Researcher: The target is a minor tail protein, or possibly one domain of it: MSGGNDPPRKEEMTTIARTRTPEEIARNYEMHMGFLKDSVEELNELLGLTDAEHKATIGYIGNARMGRDGWDYSDCRWSVFLPHPGRVGKDDDVIGGWREGSFEGVMAARRDLKTLITGVKLAKQIG

The starting design is a 64-residue minibinder: MKLFKDDEPIRVRLTVEDPGRVLEILRELDSIPSPRVERGEDGDVVDMIMTAKQLDEFLERLAE

What does the site look like?

Modeller: The binder's first strand pairs with the target's backbone at Tyr60, Gly62 and Ala64. Around that pairing, the target offers nonpolar side chains such as Met33, Trp71, Trp78 and Val88, and charged ones such as Lys37, Glu53 and Asp93. All structures and binding effects here are computed, not measured.

Researcher: Does the binder's Glu38Gln variant retain less affinity for the target than the starting design?

Modeller: No, it is predicted to retain about the same. On the binder's second strand, either side chain rests against target Val88, which suggests the charge matters little here. The starting design remains the current lead.

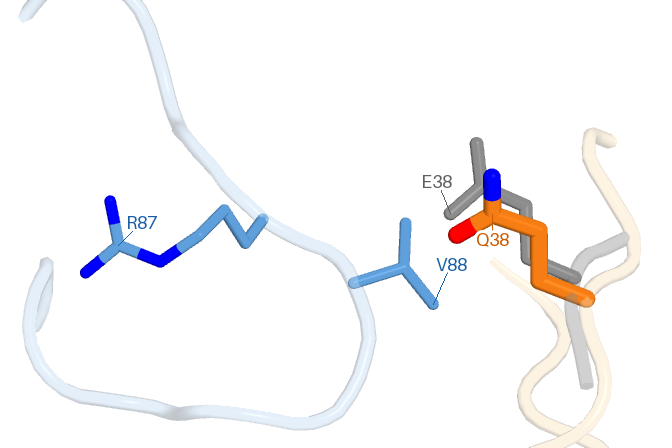
Glu38Gln near target Arg87 and Val88, with the old side chain gray, the new one orange and target residues blue. These views use one predicted model apiece and draw its polar contacts as dashes; the text follows the consensus of the predictions, so the two can differ.

Researcher: What's the effect of Leu62Arg on binding?

Modeller: Neutral, as modelled. This residue in the binder's second helix trades contact with target Trp71 for Tyr73. New contacts elsewhere, including binder Ile25 against Trp71, may compensate. The mutation is not kept.

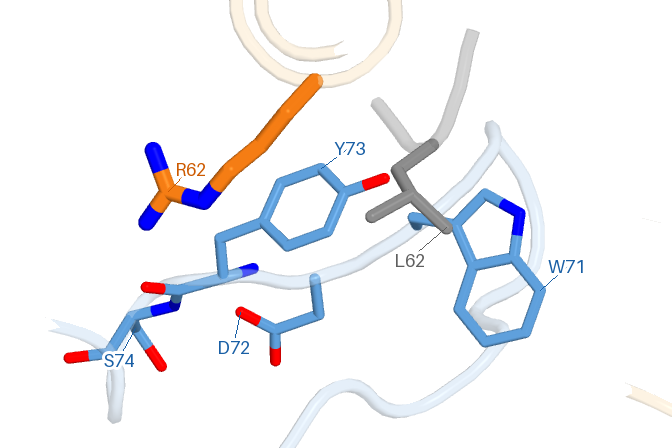
Leu62Arg near target Trp71 and Tyr73, with the old binder laid onto the new pose.

Researcher: Could Leu3Tyr cost the binder some of its grip?

Modeller: No, the predicted grip stays much as before. In a binder loop, leucine touches target Tyr29 and Glu30, whereas tyrosine touches Tyr29 and Met33 and hydrogen-bonds to target Glu100. Contacts with target Gly59, Gly86 and Val88 are lost elsewhere, perhaps offsetting that bond. The current lead stands.

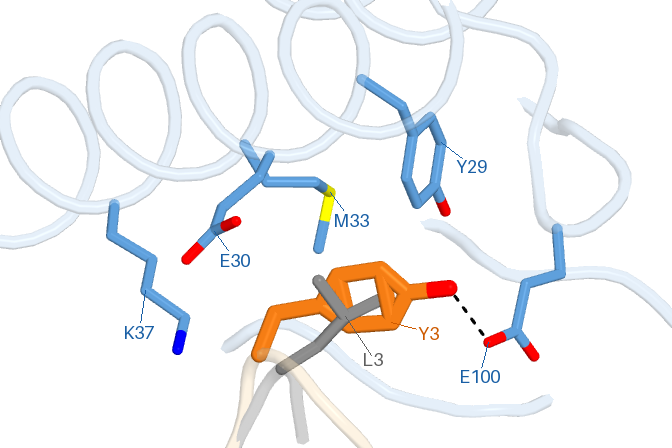
Leu3Tyr among target Tyr29, Glu30, Met33, Lys37 and Glu100.

Researcher: Does the Val45Ile design retain less affinity than the current lead?

Modeller: No, its computed affinity is about the same. Valine on the binder's third strand lies against target Val88, while the larger isoleucine only grazes it. The extra carbon brings no new contact, and valine stays.

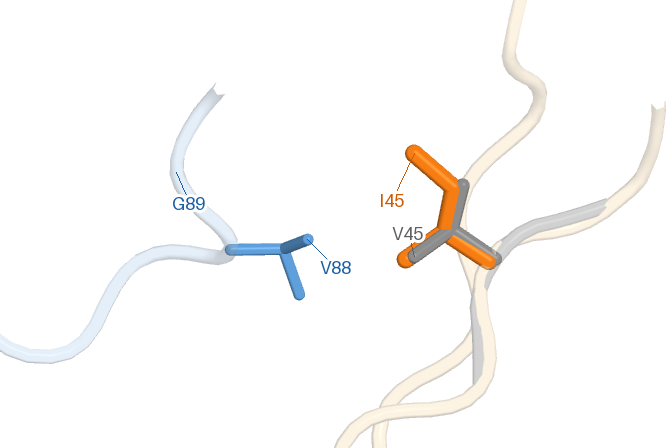
Val45Ile beside target Val88 and Gly89.

Researcher: What's the effect of Arg13Lys on binding?

Modeller: Negative, by prediction. Arginine on the binder's first strand lies across target Ile61 and Phe81, hydrogen-bonds to the backbone of Lys90 and forms a salt bridge with Asp93. Lysine keeps the strand pairing and nonpolar contacts, but replaces those polar links with a salt bridge to target Asp92. Its single amine probably cannot stand in for arginine's broad guanidinium group, so arginine stays.

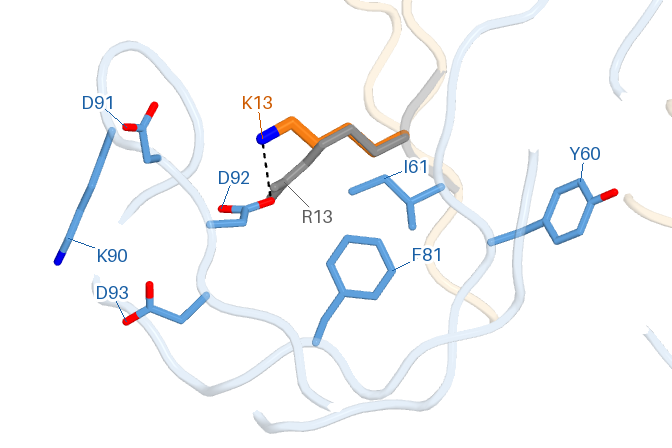
Arg13Lys with target Ile61, Phe81, Lys90, Asp92 and Asp93.

Researcher: Could Arg13Trp cost the binder some grip?

Modeller: Yes, the modelled grip loosens. Tryptophan reaches more of the target, including His84, Val88 and Gly89, but gives up the salt bridge to Asp93 and the hydrogen bond to Lys90. Together with lysine, this suggests that neither bulk nor charge alone replaces arginine's polar geometry. The current lead is unchanged.

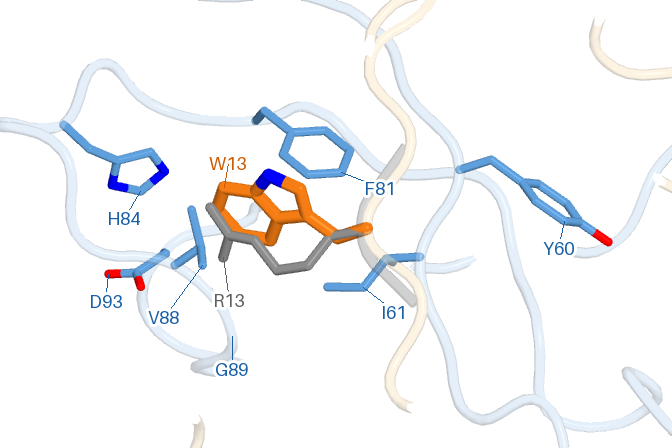
Arg13Trp with target Phe81, His84, Val88, Gly89 and Asp93.

Researcher: Does the Leu62Phe design retain less affinity than the current lead?

Modeller: No, it is expected to hold about as well. Leucine and phenylalanine both lean on target Trp71, and the aromatic ring appears to offer no advantage. Leucine stays.

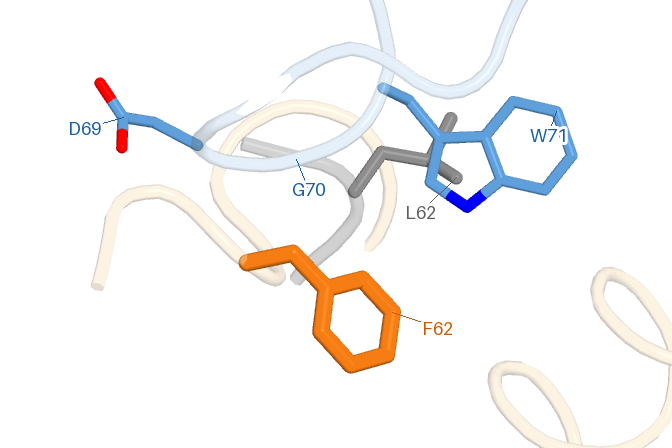
Leu62Phe near target Asp69, Gly70 and Trp71, with the old binder laid onto the new pose.

Researcher: What's the effect of Phe4Asp?

Modeller: Negative, and the predicted loss is large. From its binder loop, phenylalanine nestles among target Met33, Lys37, Ile58 and Trp78. Aspartate makes no lasting contact, and neighbouring binder Leu3 loses both its contact with target Tyr29 and its backbone hydrogen bond to Lys37. The ring probably anchors the loop on a largely greasy patch that a short, charged side chain cannot cover. Phenylalanine stays.

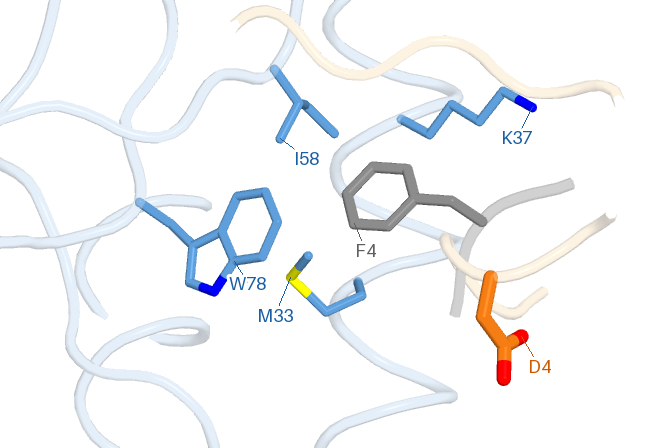
Phe4Asp with target Met33, Lys37, Ile58 and Trp78.

Researcher: Could Ile49Gly cost the binder some grip?

Modeller: Yes, the computed grip loosens. Isoleucine on the binder's third strand touches target Ala52 and Glu53, and glycine has no side chain to do so. Glycine may also make the strand more flexible, and binder Arg13 shifts its salt bridge from target Asp93 to Asp92. The mutation is dropped.

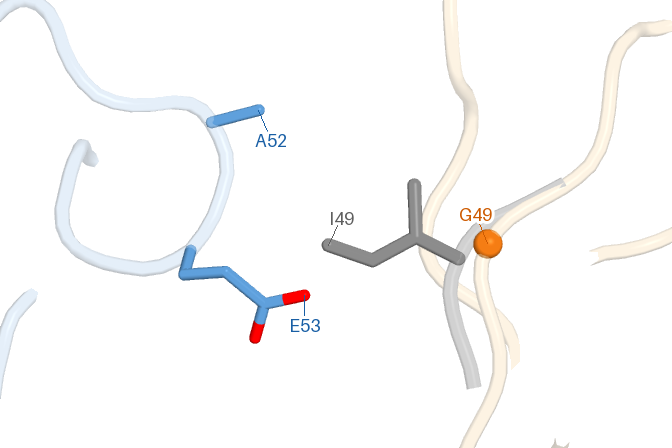
Ile49Gly beside target Ala52 and Glu53.

Researcher: Does the Glu41Asp design retain less affinity than the current lead?

Modeller: No, predicted affinity is about level. Either acid forms a salt bridge with target Lys90, so this binder loop seems to accommodate the shorter reach. The current lead keeps glutamate.

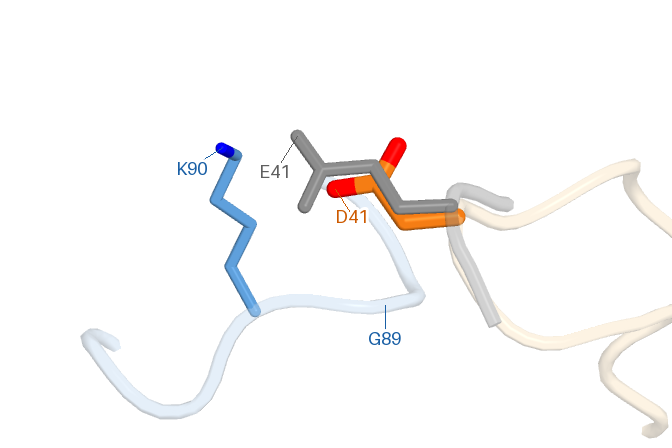
Glu41Asp beside target Gly89 and Lys90.

Researcher: What's the effect of Asp18Trp on binding?

Modeller: Neutral, in the predictions. Aspartate in this binder loop only brushes target Trp71, while tryptophan settles against target Met66. A new nonpolar contact is apparently not enough here, and the mutation is not carried forward.

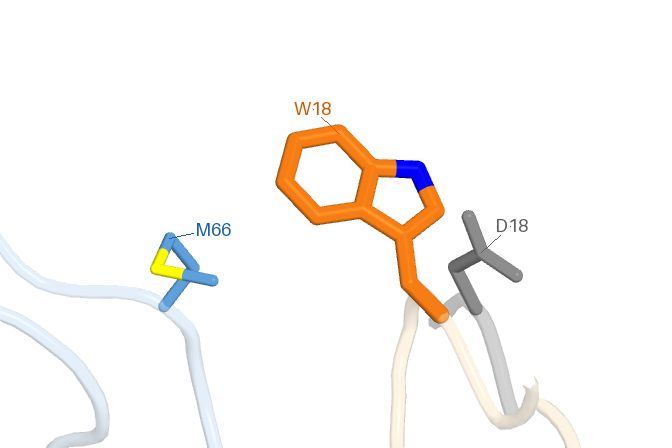
Asp18Trp beside target Met66.

Researcher: Could Leu55Phe cost the binder some grip?

Modeller: No, the predicted grip tightens. Leucine in the binder's second helix touches target Trp78, while phenylalanine reaches both Trp78 and Tyr60. Binder Arg11 also gains a backbone hydrogen bond with target Ile58, extending the strand pairing, though binder Ile10 loses touch with target Gly59. The larger, flat ring plausibly fits this aromatic surface better. This design becomes the current lead.

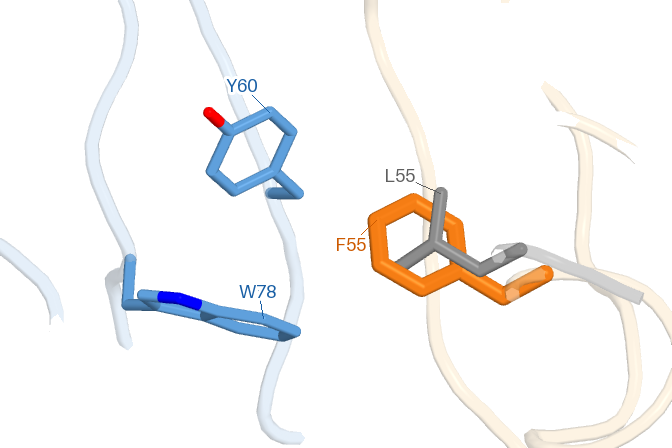
Leu55Phe with target Tyr60 and Trp78.

Researcher: Does adding Ile10Asn leave less affinity than the current lead has?

Modeller: Yes, far less, as modelled. Isoleucine on the binder's first strand sits against target Trp78, whereas asparagine only skims Trp78 and Ile58. Binder Arg11 loses its new backbone bond to target Ile58, and binder Arg13 its salt bridge to target Asp93. A polar amide probably suits this nonpolar spot poorly and unsettles the strand. Isoleucine stays.

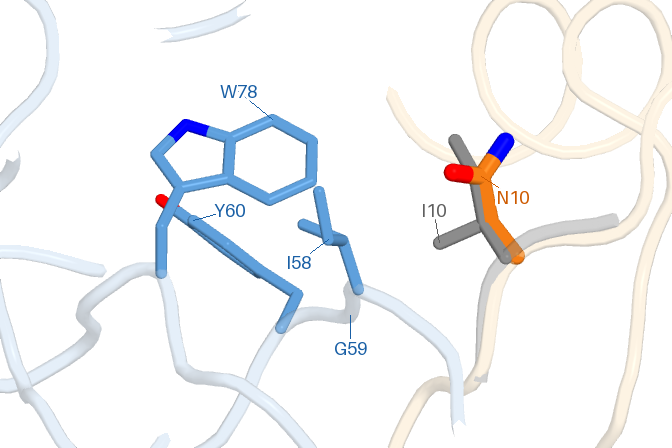
Ile10Asn with target Ile58, Gly59, Tyr60 and Trp78.

Researcher: What's the effect of Leu3Tyr now that the binder carries Phe55?

Modeller: Positive, by prediction. Tyrosine keeps leucine's contacts with target Tyr29 and Glu30 and the backbone hydrogen bond to Lys37, and also reaches Glu100. Binder Met1 gains contact with target Trp78, and binder Glu8 settles against target Lys37. Unlike in the earlier Leu3Tyr design, no contacts are lost, which may explain the difference. A mutation's value can depend on its background. This design becomes the current lead.

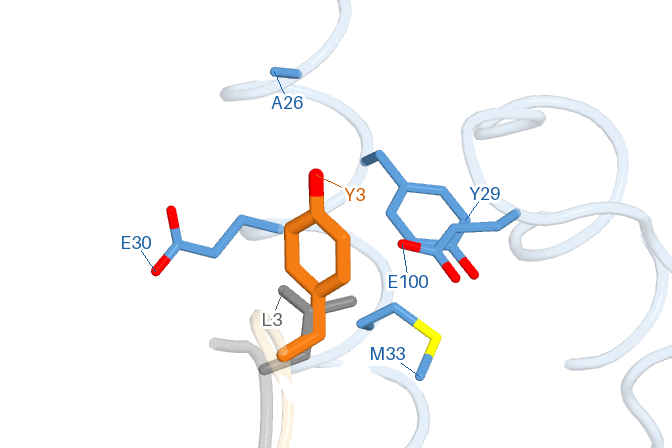
Leu3Tyr among target Ala26, Tyr29, Glu30, Met33 and Glu100.

Researcher: Could Leu62Tyr cost the binder some grip?

Modeller: Yes, the grip is expected to loosen. In the current lead, Leu62 both touches target Trp71 and makes a backbone hydrogen bond to it. Tyrosine keeps the contact but loses the bond, and target Ala64 meets binder Leu14 instead of Val16. The lost bond may be responsible, since the neutral arginine and phenylalanine mutations come from a design that lacks it. Leucine stays.

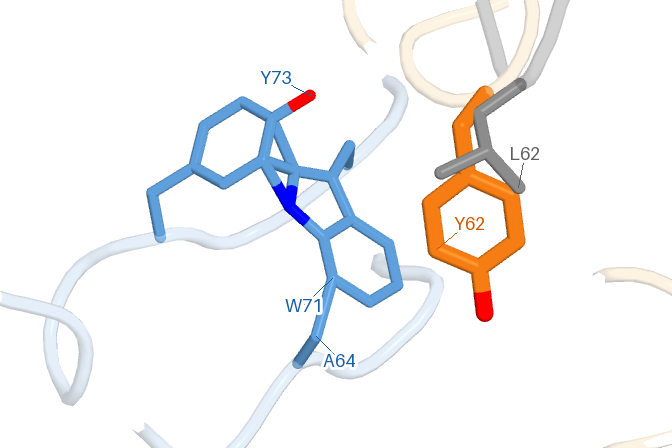
Leu62Tyr with target Ala64, Trp71 and Tyr73.

Researcher: Does the Thr15Ile design retain less affinity than the current lead?

Modeller: Yes, it is predicted to retain less. On the binder's first strand, both residues make backbone hydrogen bonds with target Gly62 and Ala64 and touch Asn63. Isoleucine adds contact with Gly62, and other contacts appear elsewhere, so the contacts do not explain the decline. Threonine stays.

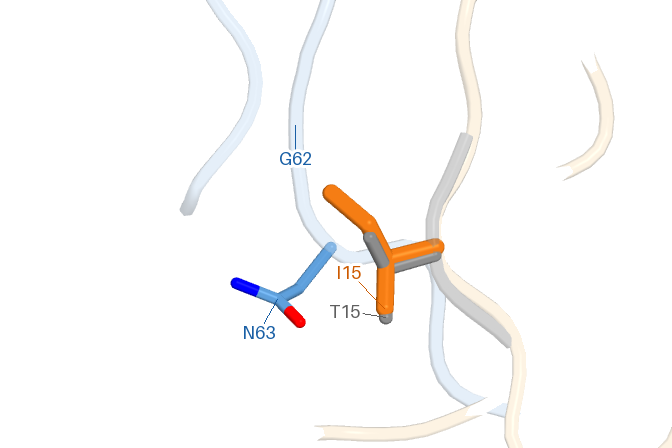
Thr15Ile beside target Gly62 and Asn63.

Researcher: Which design comes out best overall?

Modeller: The one carrying Leu55Phe and Leu3Tyr. It is predicted to bind far better than the starting design, and its interface is modelled with confidence. Its sequence is: MKYFKDDEPIRVRLTVEDPGRVLEILRELDSIPSPRVERGEDGDVVDMIMTAKQFDEFLERLAE

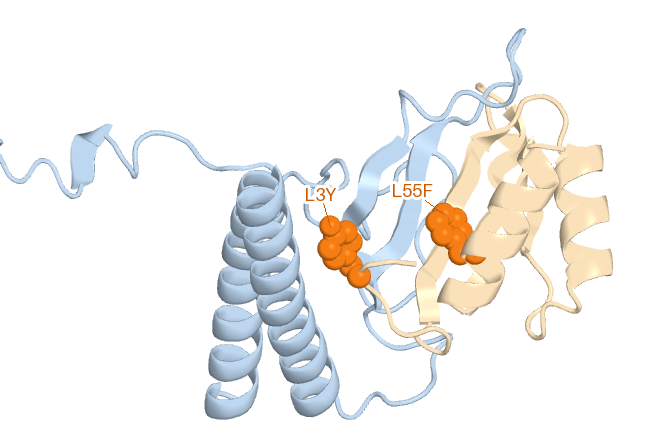
The final complex, with the target pale blue, the binder pale orange and the Leu3Tyr and Leu55Phe side chains as orange spheres.

Researcher: What does this target want from a binder?

Modeller: The predictions favor a strand whose Arg11, Arg13 and Thr15 pair with the target's backbone from Ile58 to Ala64, supported by nonpolar side chains around target Trp78. On the binder, that means phenylalanine at 4, isoleucine at 10 and phenylalanine at 55, whose ring also reaches target Tyr60. With Phe55 present, they favor tyrosine at binder position 3. They also prefer arginine at 13, facing target Asp93, threonine at 15, isoleucine at 49 against target Ala52, and leucine over tyrosine at 62.

Above all, they argue against swapping the nonpolar anchors at binder positions 4 and 10 for small polar residues. Lysine or tryptophan at 13, isoleucine at 15 and glycine at 49 are also disfavored. Conservative changes at 38, 41 and 45, or tryptophan at 18, make little predicted difference, and more contact alone does not guarantee tighter predicted binding.